# Side-chain edits in a minibinder for a RelE/ParE family toxin

The target was a type II toxin-antitoxin system RelE/ParE family toxin from the DPANN group.

Target sequence: MSISRIIRVIFAEEAEQEYQKLLEIVKNEKEKAMSNSENQKLLKSIDEKIERLKYAPDSGIQIPKKLFPSKYLTTYEINNLWKMNLFNYWRLIYTLRGDKVEVLCVVLDLIDHPTYNKIFGYRKF

Starting binder sequence: EKKKIDIRPSMSFEEIREKLKKNGIAEEEGKTIEIEAPEEEQNSVQWKIIKLYLKSLGIRVIFIDK

Predicted starting complex, target first:
């Protein structure tokens, strides 16, 4: 039996809401024959990173435990936190849970630069 | 089509997989399962993780109070 871990990627509630919102925006843009908008570039970037996570969940930038924002600690009791850069300074924030057979990659947030600074810039205090 | 499955918040992913297999629930078949949990615990951190795991398997969850 080959021992390789199954990697599953899922959006947590806030990330799912943001992703669905972006899908609807892009759908409307495409109905108006818009192409290569900033929203479409962002969606492509998200989809590429999600696909990457399915094969290499440890390919992001790991955030030191000292710097974990309380938002994620109180909601999910995380013990690891990762980020990936998206188009136009957006960030994909995720955590990994699992055992020796499976890894669940939970995408916690899809956030723009101001929101990222708000969440991470005040965690020390 | 709904099966009541005894999943507890202390279970690991491995234990959950074994419980689903025992009850004939395959991933990505669009099954809905019913889980008994006190209403006040249904939004706990541990239940949030289990719901996300089950969702990643393509399994829908309906909580039954108690």
């Amino acid at each position: 039996m080959s021992i390789s871990r199954i990697i599953r990627v899922i959006f947590a509630e806030e990330a799912e809401q943001e992703y669905q919102k972006l899908l609807e925006i892009v759908k409307n843009e495409k109905e108006k024959a818009m192409s290569n908008s900033e929203n479409q570039k962002l969606l492509k970037s998200i989809d590429e990173k999600i696909e990457r996570l399915k094969y290499a969940p440890d390919s992001g930038i790991q955030i030191p435990k000292k710097l974990f924002p309380s938002k994620y600690l109180t909601t999910y009791e995380i013990n690891n936190l990762w980020k990936m850069n998206l188009f136009n300074y957006w960030r994909l924030i995720y955590t990994l849970r699992g055992d020796k057979v499976e890894v669940l990659c939970v995408v916690l947030d899809l956030i723009d630069h101001p929101t990222y600074n708000k969440i991470f810039g005040y965690r020390k205090f | 089509e709904k099966k009541k499955i005894d999943i507890r918040p202390s279970m690991s992913f491995e234990e959950i997989r074994e419980k689903l297999k025992k009850n004939g629930i395959a991933e990505e078949e669009g099954k809905t399962i019913e889980i008994e949990a006190p209403e006040e615990e249904q939004n706990s951190v541990q239940w949030k993780i289990i719901k996300l795991y089950l969702k990643s398997l393509g399994i829908r969850v309906i909580f039954i109070d108690k």

All structures, and all judgements of whether an edit raised, lowered or preserved binding, were computed rather than measured.

## Round 1: E14L/R17E/L57F

In the binder's first helix, E14 made a backbone hydrogen bond to target D99, and R17 formed salt bridges with target D99 and E102. L57, in the second helix, lay against target R8. In the model, E14L/R17E/L57F left the binder far worse at binding than the starting design, which remained the incumbent. The variant could not be placed reliably on the target. Facing two carboxylates with a third may have contributed, but the edits could not be separated.

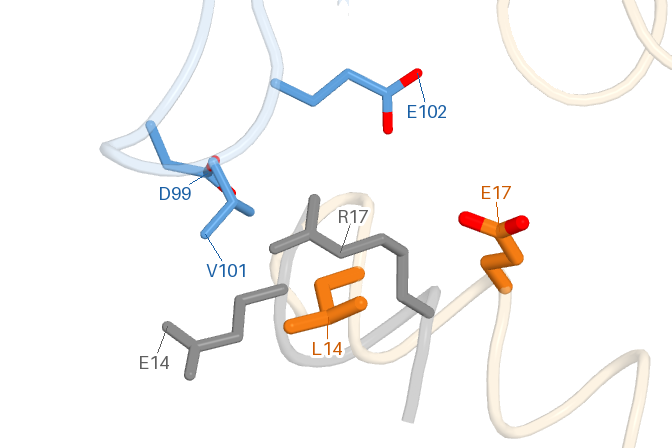
R17E and E14L near target D99, V101 and E102, with old side chains gray, new ones orange and target residues blue. Dashes in these pictures mark polar contacts in a single prediction; the text counts only contacts that most of the models share.

## Round 2: R17E/K48L

The charge reversal at R17, the partner of target D99 and E102, was combined with an edit at K48, which only grazed target T75 and Y76 from the second helix. The R17E/K48L interface was predicted to bind far worse, and no dependable arrangement emerged. The shared edit suggested that the starting design relied on its R17 salt bridges, although K48L could also have mattered.

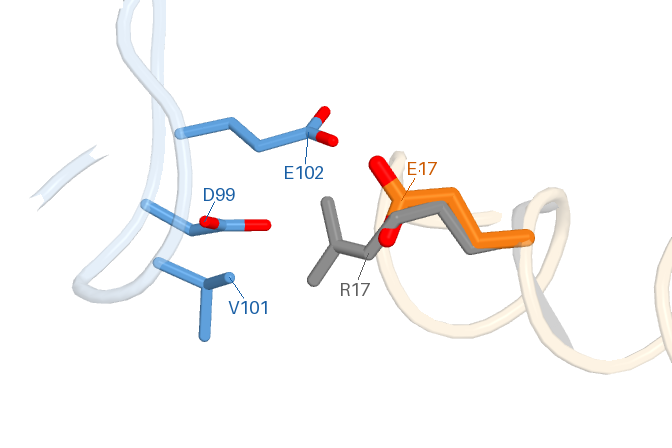
R17E, laid onto the earlier design's pose, with target D99, V101 and E102.

## Round 3: F13D/E27Y

Binder F13, in the first helix, rested on target R97, G98 and L104, while loop residue E27 formed a salt bridge with target R8. F13D/E27Y greatly weakened predicted binding. The complex was too uncertain to interpret, but losing either the nonpolar ring or the charge pair could have been responsible.

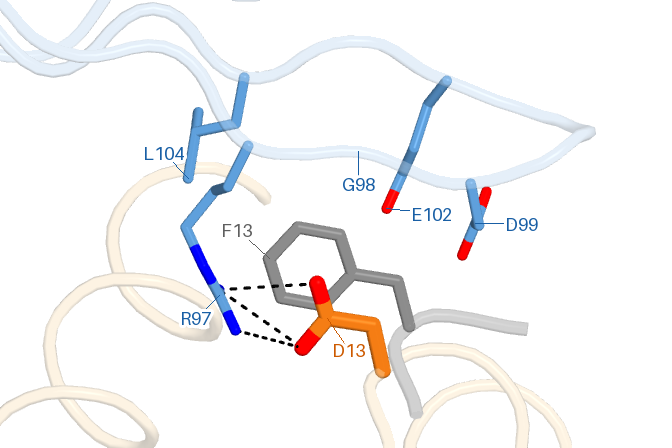
F13D beside target R97, G98, D99, E102 and L104.

## Round 4: R17K/K55D

R17K retained a positive charge opposite target D99 and E102, and K55D altered a second-helix lysine that leaned on target I10. With R17K/K55D, computed binding came out far weaker than for the incumbent. The model settled on no clear pose. Lysine may not have reproduced arginine's reach, or the short, charged aspartate may have suited the target's isoleucine poorly.

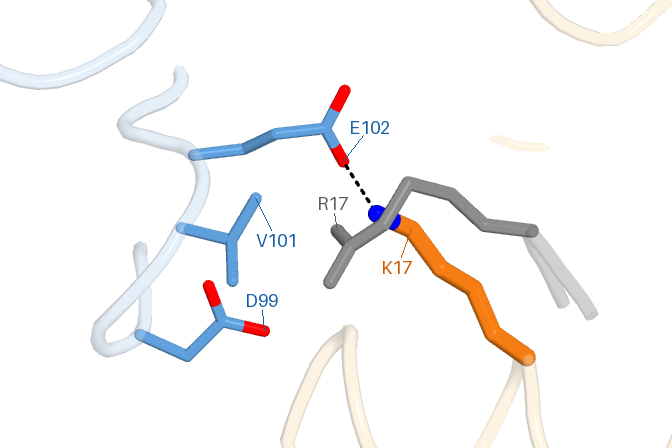
R17K with target D99, V101 and E102.

## Round 5: I49F/Y53F

In the binder's second helix, I49 touched target R97, while Y53 lay against target E102 and L104 and hydrogen-bonded to E102. Given I49F/Y53F, the binder was predicted to bind better, and this variant became the incumbent.

F49 reached target Y76, T95, R97 and V106. F53 kept its packing against E102 and L104 without the hydrogen bond. Elsewhere, binder F13 gained a backbone hydrogen bond to target D99, and binder K48 bonded to the backbone of target T75. The larger ring at 49 plausibly filled space that isoleucine had left empty, although neither edit was tested alone.

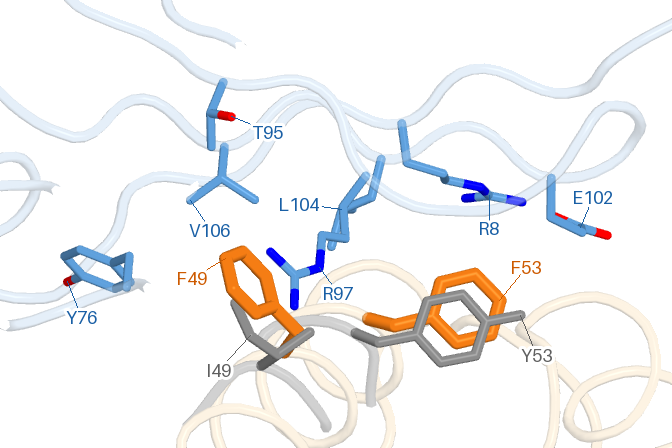
I49F and Y53F among target R8, Y76, T95, R97, E102, L104 and V106.

## Round 6: F49A/S56M

Binder F49 now spanned target Y76, T95, R97 and V106, and S56, further along the helix, sat against target R8 and I10. Predicted binding after F49A/S56M was far weaker, with no trustworthy placement of the binder. Alanine probably left a gap where the ring had been, and methionine may have crowded a site suited to a small residue.

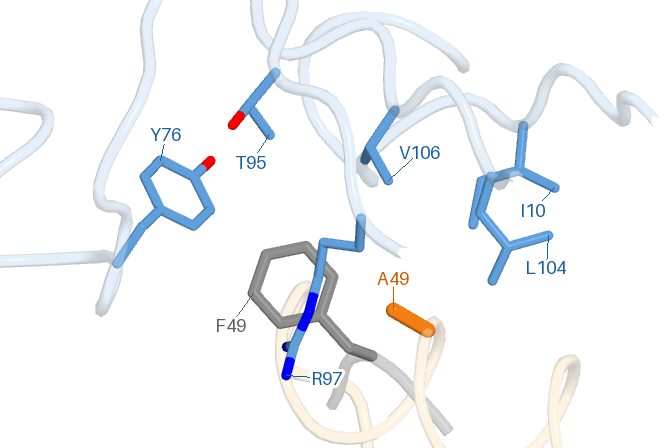
F49A with target I10, Y76, T95, R97, L104 and V106.

## Round 7: F13Y/L52Y/F53N

Binder F13 covered target R97, G98, E102 and L104; L52, in the second helix, met target I10 and V106; and F53 met target E102 and L104. In the model, F13Y/L52Y/F53N appeared to leave the binder much worse at binding. Its position on the target was unresolved. All three edits brought polar groups to largely nonpolar contacts, and the tyrosines added bulk, so several causes were plausible.

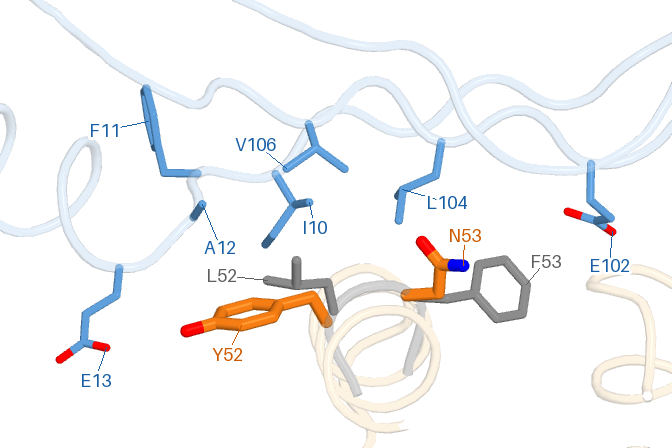
L52Y and F53N, laid onto the earlier design's pose, with target I10, F11, A12, E13, E102, L104 and V106.

## Round 8: V45F/L52R

Binder V45, in the second helix, touched target Y76 and E77, while L52 nestled against target I10 and V106. The V45F/L52R interface was predicted to bind far worse, and no credible complex was obtained. Placing a long, charged arginine against two aliphatic side chains seemed the likelier cause, though V45F could not be excluded.

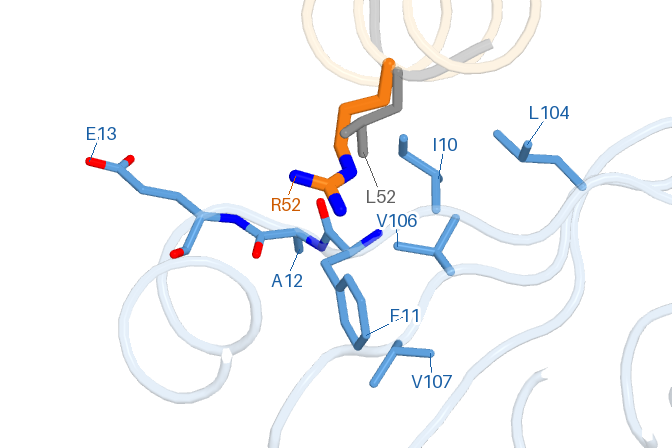
L52R, laid onto the earlier design's pose, near target I10, A12, L104 and V106.

## Round 9: F13L/E14V

Binder F13 lay across target R97, G98, E102 and L104, and E14 touched target V101. Both made backbone hydrogen bonds to target D99, whose negative charge lay close to that of E14. F13L/E14V sharply weakened computed binding.

L13 only brushed the ring's former partners, V14 scarcely reached D99, and binder R17 lost its packing against target E102. The first helix seemed to have loosened, perhaps because leucine could not replace the broad aromatic face.

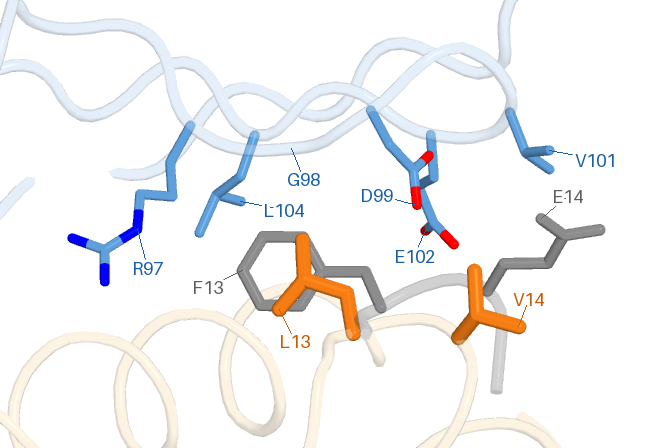
F13L and E14V with target R97, G98, D99, V101, E102 and L104.

## Round 10: F13N/R17M/E27D

These edits replaced the binder's ring over target R97, G98 and L104, its arginine paired with target E102, and its glutamate paired with target R8. With F13N/R17M/E27D, predicted binding came out far below the incumbent's. No reliable structure was available to apportion the loss. A small polar residue at 13 was one suspect, and the shorter acid at 27 might also have fallen short of R8.

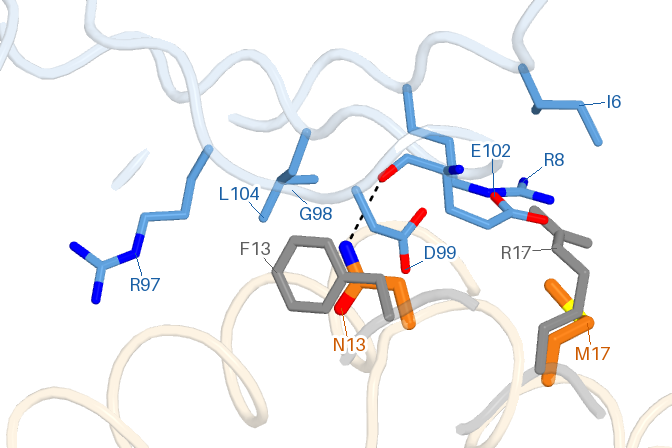
F13N and R17M near target R8, R97, G98, D99, E102 and L104.

## Round 11: V45Y/F49Y

Binder V45 adjoined target Y76 and E77, and F49 contacted target Y76, T95, R97 and V106. Given V45Y/F49Y, the binder was expected to bind about as well as the incumbent, which was retained.

Y45 extended along target residues T74 to E77 and hydrogen-bonded to the T74 backbone. Y49 bonded to R97 and the Y76 backbone but no longer touched T95. The new bonds may merely have repaid the cost of taking the hydroxyls out of water.

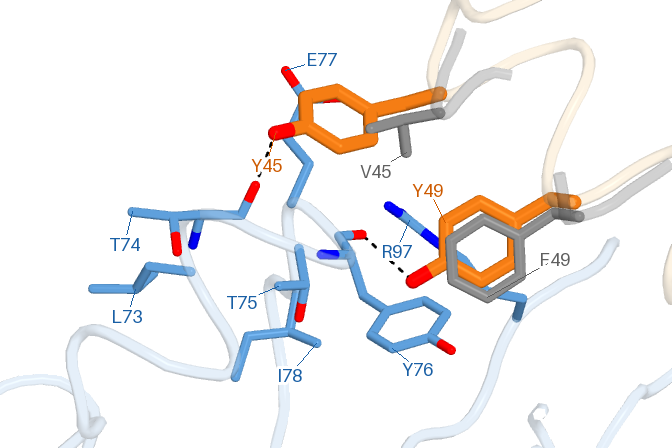
F49Y and V45Y with target residues L73 to I78 and R97.

## Round 12: E14L/E28M

Binder E14 touched target V101 and made a backbone hydrogen bond to the like-charged target D99, whereas loop residue E28 had no persistent target contact. Predicted binding after E14L/E28M was essentially the same, and the edits were not kept.

L14 touched V101 without the hydrogen bond, and M28 stayed out of the interface. Relief of charge repulsion may have offset the lost bond. The result also made E14L a less likely cause of the loss in round 1.

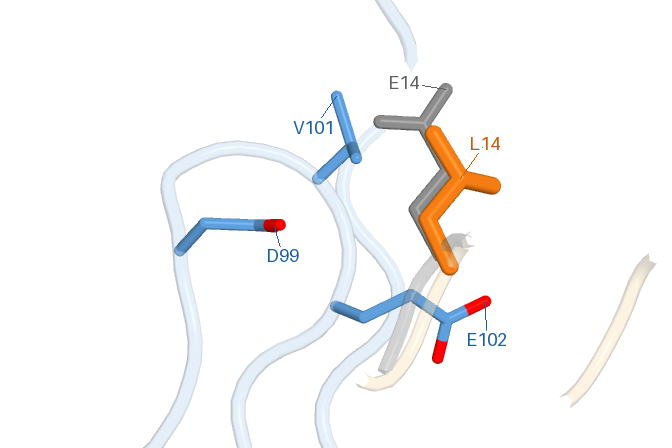
E14L beside target D99, V101 and E102.

## Round 13: F13L/R17L

Binder F13 covered target R97, G98, E102 and L104, and R17 formed a salt bridge with target E102. In the model, F13L/R17L left the binder far worse at binding.

L13 retained only G98 and E102 as neighbours and lost the backbone bond to target D99. L17 touched E102 without a charge pair, and binder F53 lost contact with that residue. The resemblance to round 9 pointed to the missing ring at 13, without isolating it.

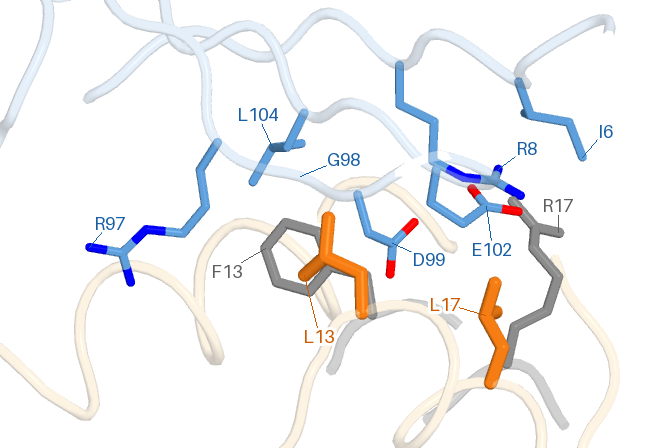
F13L and R17L with target R8, R97, G98, D99, E102 and L104.

## Round 14: R17E/L57M

In the incumbent, binder R17 paired with target E102 but also lay near the positively charged target R8, which binder L57 touched. The R17E/L57M interface was predicted to bind about equally well, so the incumbent stood.

E17 formed a salt bridge with R8 and now had E102 as its like-charged neighbour. M57 kept the contact with R8, and binder F53 gained one. Position 17 had apparently traded one partner for another. The losses in rounds 1 and 2 may therefore have depended on the accompanying edits, or on the starting design, where R17 also engaged target D99.

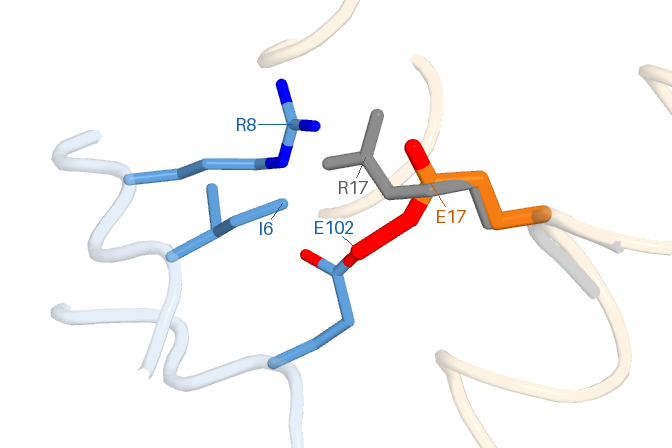
R17E with target I6, R8 and E102.

## Round 15: E14A/S56A

Binder E14 adjoined target D99 and V101, and S56 sat against target R8 and I10. E14A/S56A had little effect on predicted binding and was not carried forward.

A14 made only glancing contact with target D99 and E102, and binder F13 lost its backbone bond to D99. A56 preserved the serine's contacts, while binder F53 reached R8. Neither the glutamate at 14 nor the hydroxyl at 56 seemed essential.

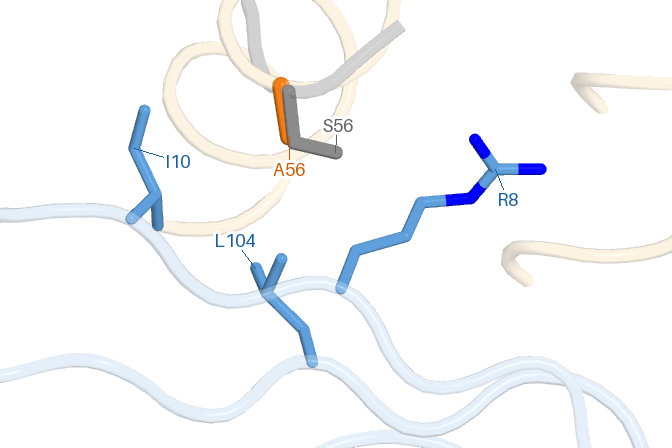
S56A beside target R8, I10 and L104.

## Round 16: F13Y/E27R/K55N

Binder F13 rested on the target surface from R97 to L104, E27 paired with target R8, and K55 leaned on target I10. With F13Y/E27R/K55N, computed binding came out far weaker than for the incumbent, and the pose was uncertain. Arginine at 27 could have repelled R8, but the hydroxyl at 13 or the shorter side chain at 55 might also have been costly.

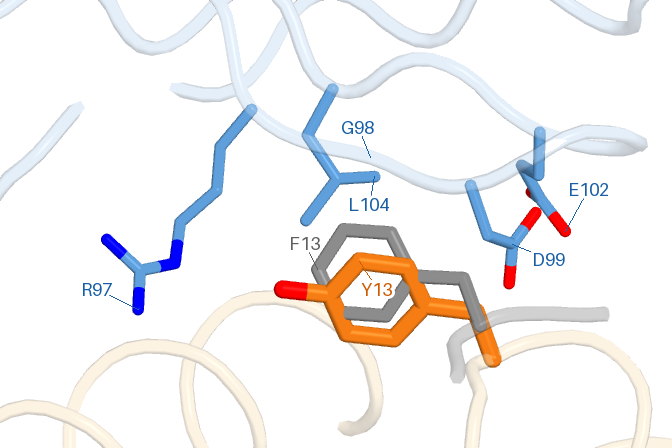
F13Y with target R97, G98, D99, E102 and L104.

## Round 17: V45A/Q46D/S56A

In the binder's second helix, V45 touched target Y76 and E77, Q46 had no lasting target contact, and S56 met target R8 and I10. Given V45A/Q46D/S56A, the binder was predicted to bind better, and the variant became the incumbent.

D46 formed a new salt bridge with target R97, both alanines kept their predecessors' contacts, and binder F53 reached target R8. Since S56A and that F53 contact had accompanied no gain in round 15, the salt bridge was the most plausible explanation, although V45A may have contributed.

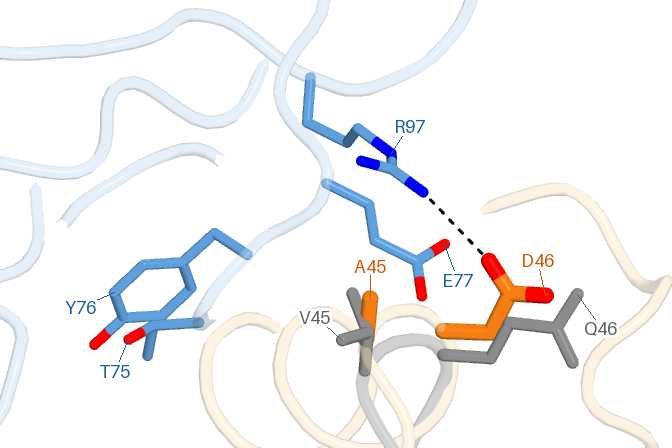
V45A and Q46D with target T75, Y76, E77 and R97.

## Round 18: I5L/K19V

Neither I5, in the binder's first strand, nor K19, in its first helix, made steady contact with the target. Predicted binding after I5L/K19V was weaker, and the incumbent was kept.

Both new residues also stayed clear of the target, though binder F53 lost its contact with target R8. The contacts did not readily explain the decline. Valine's low helix propensity may have unsettled the binder's fold.

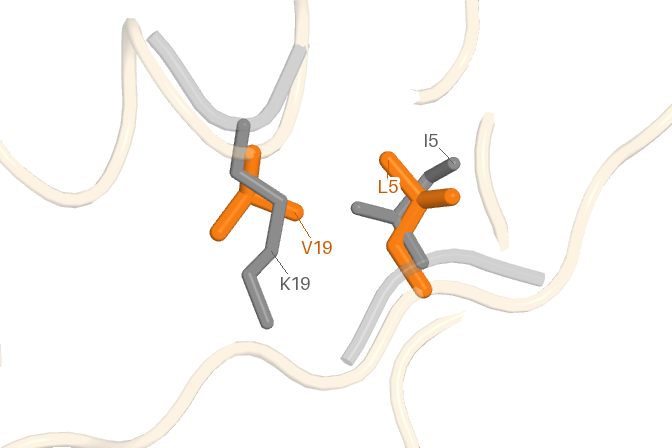
I5L and K19V, with no target residue close enough to be drawn.

## What the predictions favor against this target

The best design came from round 17 and carried V45A/Q46D/I49F/Y53F/S56A. It was predicted to bind far better than the starting design, with a confidently modelled interface.

Final binder sequence: EKKKIDIRPSMSFEEIREKLKKNGIAEEEGKTIEIEAPEEEQNSADWKFIKLFLKALGIRVIFIDK

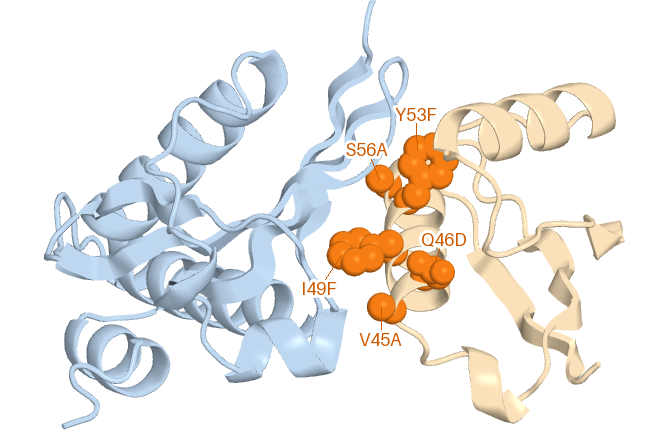
The whole final complex, with the target pale blue, the binder pale orange and side chains that differ from the start as orange spheres.

The predictions favor a nonpolar core laid against the target's strands. In the binder, this means phenylalanine at 13 over target R97, G98 and L104; an aromatic ring at 49 among target Y76, R97 and V106; leucine at 52 against target I10 and V106; and phenylalanine at 53 beside target L104. Around this core, they favor acids at binder positions 27 and 46 to meet target R8 and R97, a small residue at 56, and retention of K55 against target I10.

Binder positions 14, 45 and 57 appear more permissive. Position 17 can pair with either target E102 or R8 once F49 and F53 are present.

The changes to avoid are replacing F13, shrinking 49, putting bulky polar or charged groups at 52, asparagine at 53 or methionine at 56, and disturbing E27 or K55. Each accompanied a large predicted loss, though always alongside other edits, so the individual blame remains an inference.